# Reshaping a nanobody against a PqqD family protein

A tyrosine on an accessible β-strand marks the site on this target, a PqqD family protein from Bacillota. It offers a binder both a backbone to pair with and a ring to lean on, while a neighboring helix presents a mix of hydrophobic and polar side chains.

Target sequence: MKVKKDFVARKVGDSDIVVATGKAVKHFNGYITLNETGRFLWDLLGRDVAETELVDKMLEEYDVERETAERDVKNFLNVLAENGILEK

Starting nanobody: QVQLQESGGGLVQAGGSLRLSCAASGRTDSIQTMGWFRKAPGKEREFVAAIFLSAGMTYYADSVKGRFAFSRDNAKNTVYLQMNSLKPEDTAVYYCVATEGLHIHSLQSEKYDYWGQGTQVTVSS

The predicted pose of the binder on its target:
Amino acid sequence: MKVKKDFVARKVGDSDIVVATGKAVKHFNGYITLNETGRFLWDLLGRDVAETELVDKMLEEYDVERETAERDVKNFLNVLAENGILEK
Amino acid sequence: QVQLQESGGGLVQAGGSLRLSCAASGRTDSIQTMGWFRKAPGKEREFVAAIFLSAGMTYYADSVKGRFAFSRDNAKNTVYLQMNSLKPEDTAVYYCVATEGLHIHSLQSEKYDYWGQGTQVTVSS
Repeated sequence: MKVKKDFVARKVGDSDIVVATGKAVKHFNGYITLNETGRFLWDLLGRDVAETELVDKMLEEYDVERETAERDVKNFLNVLAENGILEK
Repeated sequence: QVQLQESGGGLVQAGGSLRLSCAASGRTDSIQTMGWFRKAPGKEREFVAAIFLSAGMTYYADSVKGRFAFSRDNAKNTVYLQMNSLKPEDTAVYYCVATEGLHIHSLQSEKYDYWGQGTQVTVSS
């Protein structure tokens, strides 16, 4: 799974934001703010990756328990999928 | 089954700030998204911002870019909208909204199941 090419992240001040481009602008005319963990996962989703790889990368980067990483990754992916941002 | 109570509206001069609050009560365990709409005289309802409670992501309309900040109380079913650099065009009744869904790709208000009574924000020039 990966993020669609129609969505790009950029840093604005101290914030990381996601905006739609191309065809996606018709249905997505605002922006999402990402926290530090969200930007980390977003960047990994720039290429096709498995959910288990995202969890493993979280465990390498952050001092968190596996159950917490699994929950956080699943919730992040669910929001992206439900809003048409995620490409399977 | 869900009640939403807004507070924090009022009169403020252009360039000023206000903080809106919305407390959710009742059967709130299924709520996935909370947000704000506004209605100005002579205009249709406008989406302002929403937060995805489980993912910690916040979505903002372009019209409030860089001026509004959405947050939540970790221990409560309460969300906040910090409104900075207010302009006369921000004058509206602001409604807290909630839904069990995660969709925001539609700007139509029908996607939100629960609505508060509204709080008036007036920005004078």

Nothing here was tested at the bench: the structures and all effects on binding are a model's predictions. Residues are numbered sequentially along each chain, without an antibody numbering scheme.

In the starting model, the binder's T58 and Y60 formed backbone hydrogen bonds with the target strand at T33 and at that tyrosine, Y31. Binder M57 nestled among target I32, L34, F76, V79 and L80, and binder Y59 lay against target F28, G30, Y31 and I32. The rest of the CDR2 contact surface met the helix at N75 and V79, while CDR3 reached along it to E82 and N83. Each step altered the best design so far.

## Step 1: H103→P

The CDR3 substitution H103→P ranked far lower than the start. Histidine had rested against target E82 and hydrogen-bonded to it, whereas the variant could not be placed reliably on the target. Proline removes that bond and restricts the backbone, which may have distorted the loop.

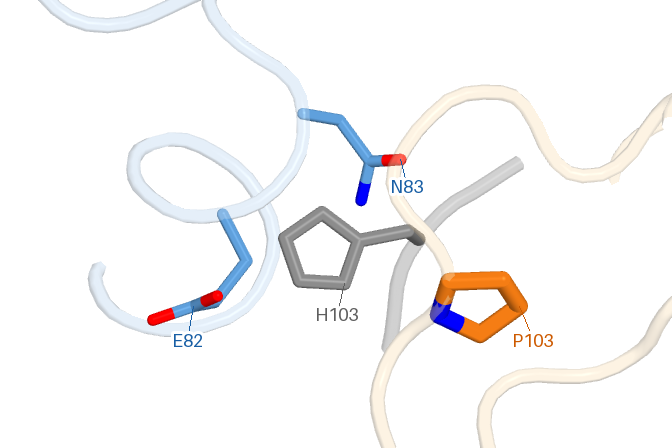
H103→P laid onto the earlier pose near target E82 and N83, with the old side chain gray, the new one orange and target residues blue. Throughout, dashed lines are the polar contacts of just the one model drawn; a bond that most other predictions lack is treated as absent in the text.

## Step 2: I104→Y

One position along, I104→Y was computed to be strongly unfavorable. Isoleucine had touched target N83 while its backbone hydrogen-bonded to the same residue. With tyrosine, no dependable complex emerged, perhaps because the large ring did not fit the space.

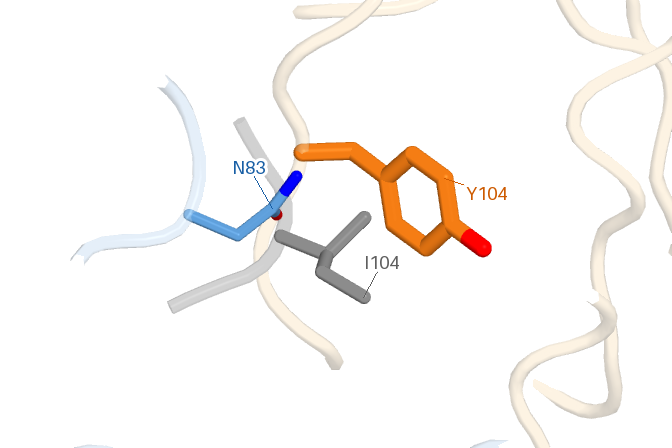
I104→Y beside target N83.

## Step 3: D29→S, S54→A and L102→P

Together, D29→S, S54→A and L102→P ranked lower. Binder position 29 had no lasting target contact either way, and alanine at 54 still touched target N75. Proline at 102 kept leucine's contacts with target E82 and N83 but gave up N78 and V79, and binder A55 also left V79. Thinner coverage of the helix may explain the drop, though no single substitution can be blamed.

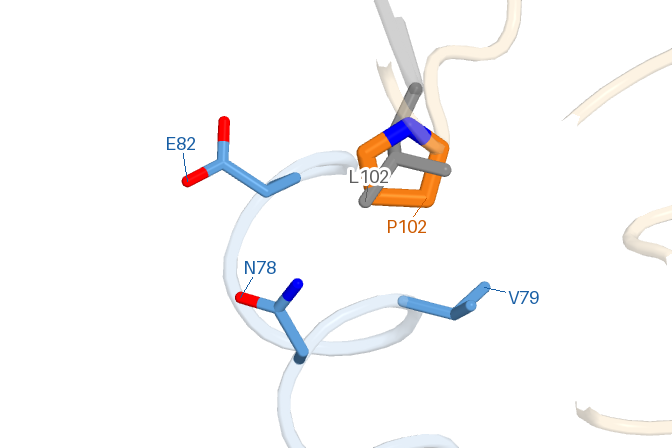
L102→P with target N78, V79 and E82.

## Step 4: A55→F, L102→P and L107→I

A design carrying A55→F, L102→P and L107→I ranked far lower. Binder A55 and L102 had both touched target V79, while L107 only grazed target N29. The variant's position was too uncertain to read contacts from, so crowding by the new phenylalanine is only a guess.

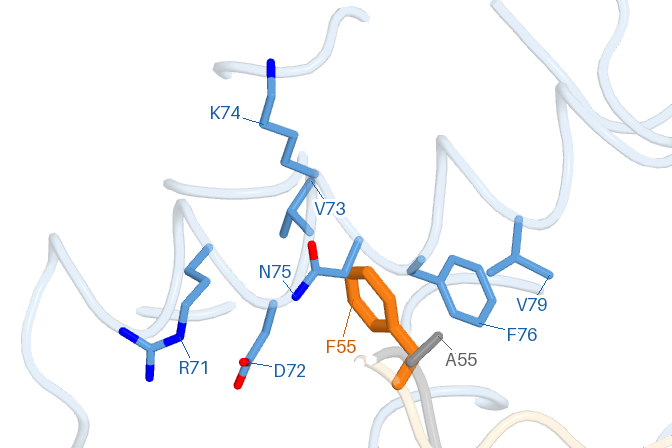
A55→F laid onto the earlier pose, near target residues including N75, F76 and V79.

## Step 5: T58→K, L102→K and H105→Q

The combination of T58→K, L102→K and H105→Q was computed to be highly unfavorable. Backbone pairing between binder position 58 and target T33 survived, and the new glutamine reached target F28. Lysine at 102 kept the backbone bond to target N83 but lost leucine's packing against N78, V79 and E82. A flexible, charged side chain may cover that patch poorly, although its effect was not isolated.

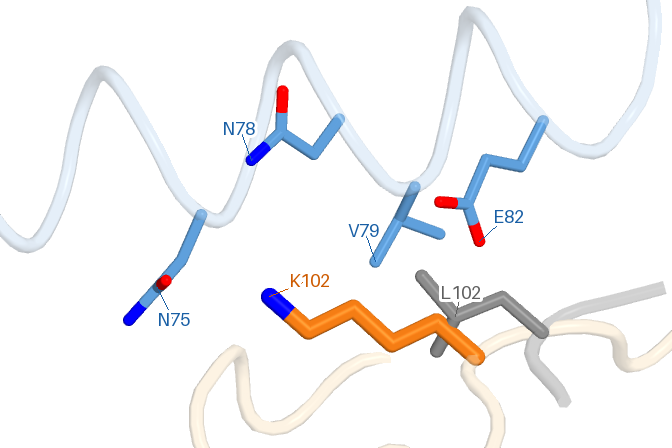
L102→K with target N75, N78, V79 and E82.

## Step 6: F52→A, A55→R and I104→N

With F52→A, A55→R and I104→N, the nanobody ranked much lower. The original side chains had supplied nonpolar contact with target V79 and N83, and the variant found no convincing placement. Shrinking one while making the others charged or polar probably took away too much of that surface.

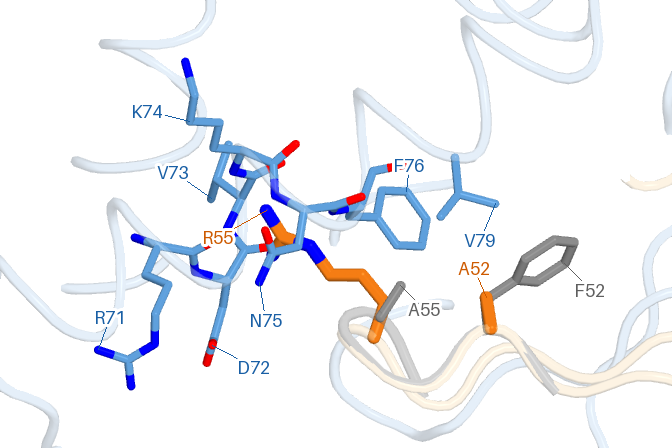
A55→R and F52→A laid onto the earlier pose, near target residues including N75, F76 and V79.

## Step 7: F52→Y, Y59→R and I104→F

Introducing F52→Y, Y59→R and I104→F gave a design that ranked lower. Tyrosine at 52 stayed on target V79. Arginine at 59 kept target F28 and I32 but traded G30 and Y31 for hydrogen bonds to N83 and the N29 backbone. Phenylalanine at 104 made no stable contact, and binder L102 lost target E82 and N83. New hydrogen bonds, including ones from binder S54 and D62, apparently did not make up for these losses.

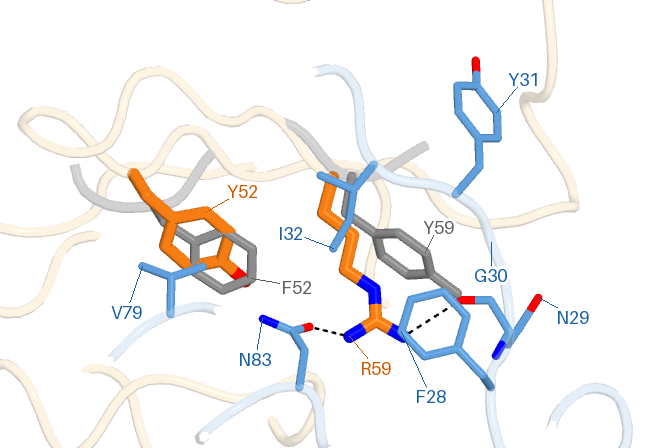
Y59→R and F52→Y with target F28 through I32, V79 and N83.

## Step 8: I104→L

The conservative I104→L ranked about level with the start, which remained the best design so far. Leucine preserved the backbone bond to target N83 but no longer packed against it, and binder A55 slipped off target V79. An aliphatic side chain of the same size seemed to be tolerated.

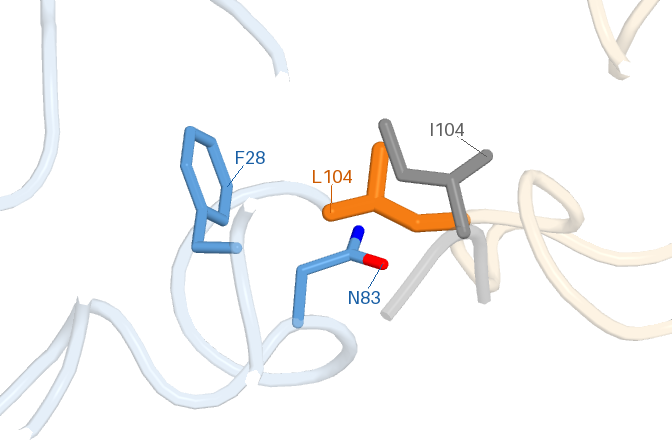
I104→L with target F28 and N83.

## Step 9: S54→A

On its own, S54→A ranked higher and was carried forward. Serine had simply rested against target N75, while alanine kept that contact and added a backbone hydrogen bond. Removing the hydroxyl may have let CDR2 settle differently on the helix. The gain came even though binder A55 lost target V79 and binder M57 lost target L34 and L80.

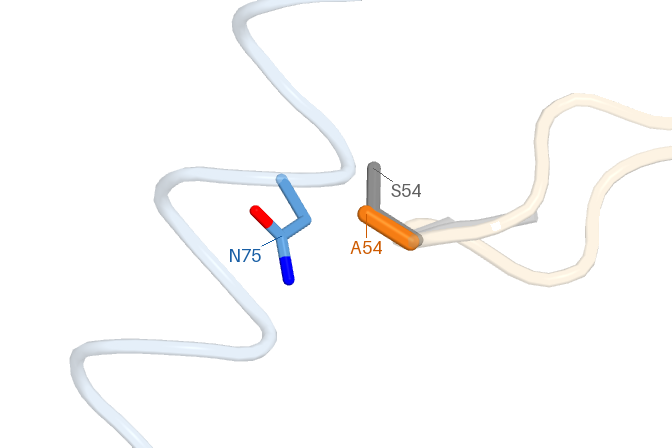
S54→A beside target N75.

## Step 10: Y59→Q

On this new background, Y59→Q was computed to be very unfavorable. Tyrosine had spanned target F28, G30, Y31 and I32 and hydrogen-bonded to the G30 backbone, but glutamine reached only I32. Binder L102 also let go of target N78, E82 and N83, suggesting that the ring helped seat the wider interface.

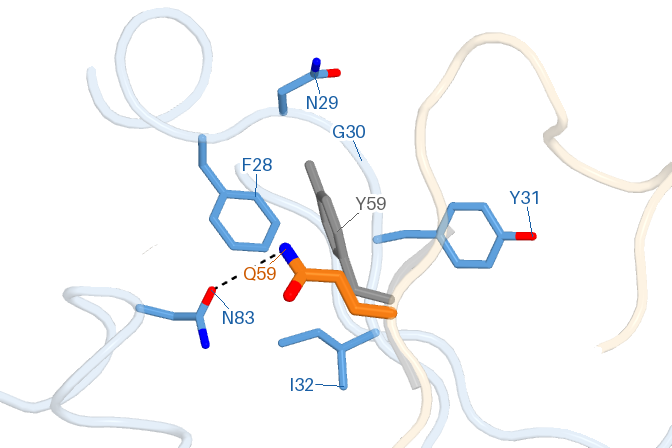
Y59→Q with target F28 through I32 and N83.

## Step 11: F52→G

F52→G ranked far lower than the best design so far. Phenylalanine had covered target V79, whereas glycine had no persistent contact. Binder A55 shifted from target N75 to V79, and M57 regained target L34 and L80, but this seemingly could not replace the ring. Glycine may also have loosened CDR2.

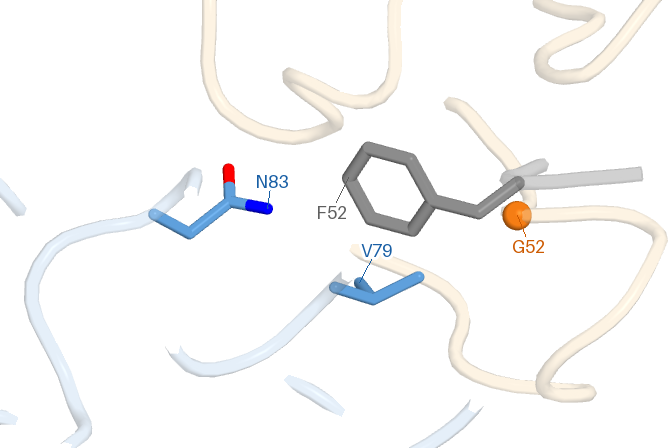
F52→G with target V79 and N83.

## Step 12: F52→L, A54→I and Y59→I

Making F52→L, A54→I and Y59→I at once was computed to be strongly unfavorable. The old residues had engaged target V79, N75 and the stretch around Y31, respectively, and the variant had no trustworthy placement. Branched side chains may be poor stand-ins for flat rings here, though extra bulk at 54 could also have contributed.

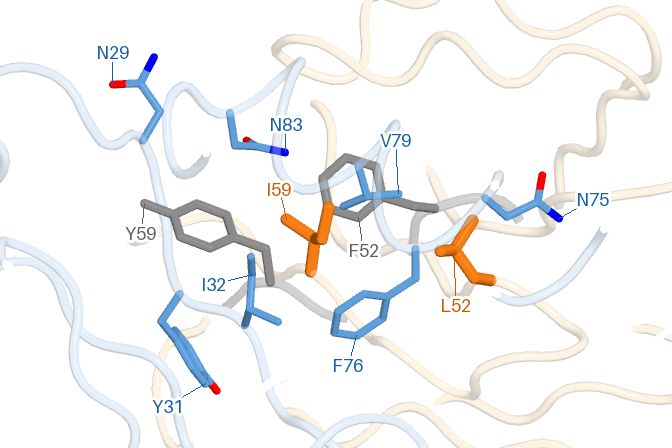
Y59→I and F52→L with target residues including Y31, I32, N75 and V79.

## Step 13: T58→A

T58→A ranked higher and joined S54→A in the best design so far. Threonine and alanine made the same backbone pairing with target T33, so the contacts do not explain the gain. They do show that the pairing had no need of threonine's side chain.

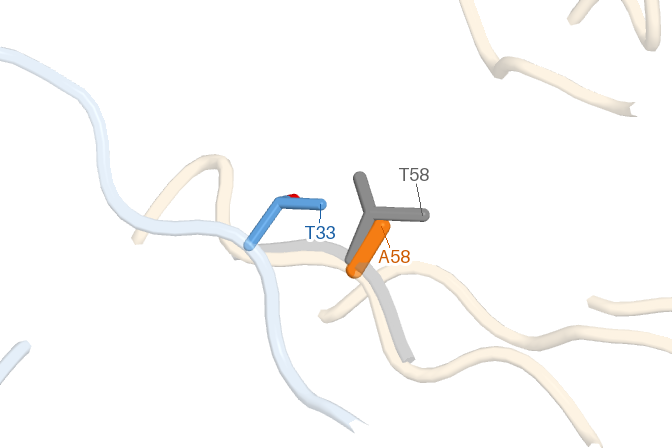
T58→A beside target T33.

## Step 14: L102→Y

The substitution L102→Y was computed to be unfavorable. By this stage, leucine touched target N78 and E82 and made a backbone bond to N83. Tyrosine kept all of this, reached V79 and added hydrogen bonds to N75 and E82. These richer contacts do not account for the drop, though fitting a bulky polar ring may have carried a cost.

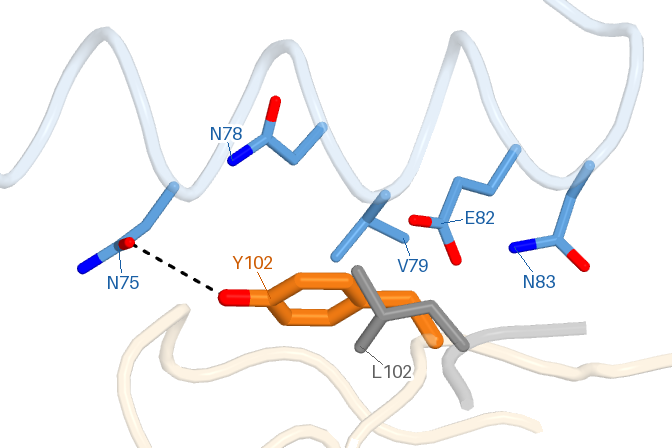
L102→Y with target N75, N78, V79, E82 and N83.

## Step 15: F52→H, L102→P and H103→V

The set F52→H, L102→P and H103→V ranked higher, and all three were kept. Histidine at 52 held a ring against target V79 and also reached N75. Proline at 102 covered target N78, V79 and E82 with the backbone bond to N83 intact, while valine at 103 gave up the E82 hydrogen bond and only brushed the helix.

Elsewhere, binder A55 gained a backbone bond to target N35 and M57 recovered target L34 and L80, although binder A55 and I104 each lost some packing. The credit cannot be divided among the substitutions. Proline had covered less of the helix in step 3, so its fit probably depended on the surrounding sequence.

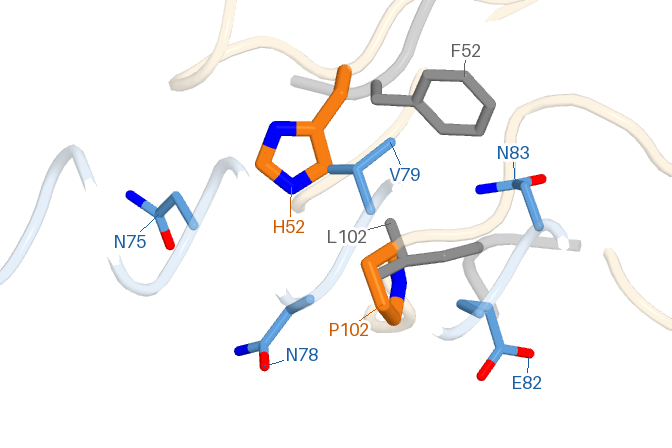
L102→P and F52→H with target N75, N78, V79, E82 and N83.

## Step 16: H52→Y

H52→Y ranked lower, so histidine stayed. Tyrosine retained the packing against target N75 and V79 and added a hydrogen bond to N75, which binder A54 also touched again. The contacts offer no clear reason for the result, but the longer side chain may have fitted less comfortably.

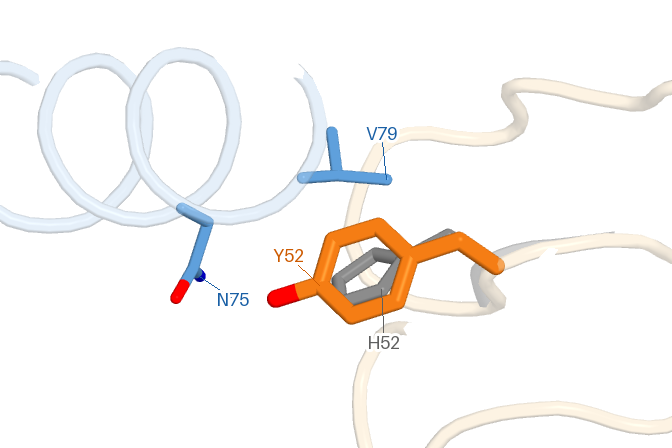
H52→Y with target N75 and V79.

## The resulting design

The best design overall came from step 15. It carried F52→H, S54→A, T58→A, L102→P and H103→V, ranked far higher than the start and had a confidently predicted interface.

Final sequence: QVQLQESGGGLVQAGGSLRLSCAASGRTDSIQTMGWFRKAPGKEREFVAAIHLAAGMAYYADSVKGRFAFSRDNAKNTVYLQMNSLKPEDTAVYYCVATEGPVIHSLQSEKYDYWGQGTQVTVSS

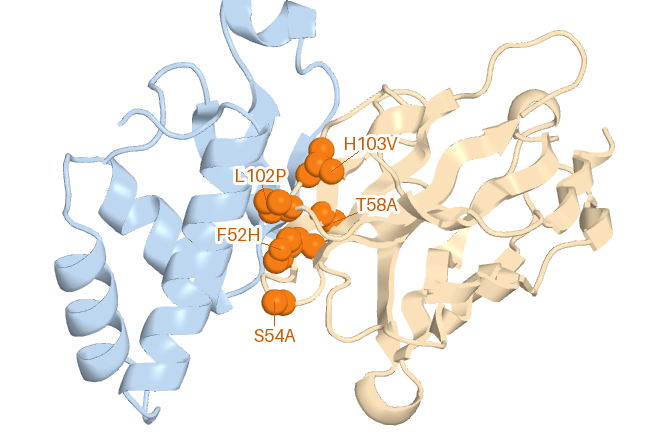
The whole final complex, with the target pale blue, the binder pale orange and side chains that differ from the start as orange spheres.

## What this target wants from a binder

Along the strand, the predictions favor backbone pairing from binder positions 58 and 60 to target T33 and Y31, with alanine preferred over threonine at 58. Binder Y60 and K65 pack against target Y31. Tyrosine suits position 59, where it spans the target's loop and strand. Binder M57, which was never varied, fills the hydrophobic patch between strand and helix.

Against the helix, they favor a modest ring such as histidine or phenylalanine at binder position 52, over target V79, and a small alanine at 54. Position 102 suits a nonpolar leucine or, in the final combination, proline, and 104 suits isoleucine or leucine. The backbones of binder 102, 104 and 105 hold target N83, while the hydrogen bond from 103 to target E82 appears dispensable.

The predictions argue against removing the rings at binder positions 52 and 59, placing proline at 103, or putting tyrosine at 52, 102 or 104. Large residues at 55 and lysine at 102 are also suspect, though they appeared only in combinations. Extra hydrogen bonds from larger side chains were no guarantee of better predicted binding.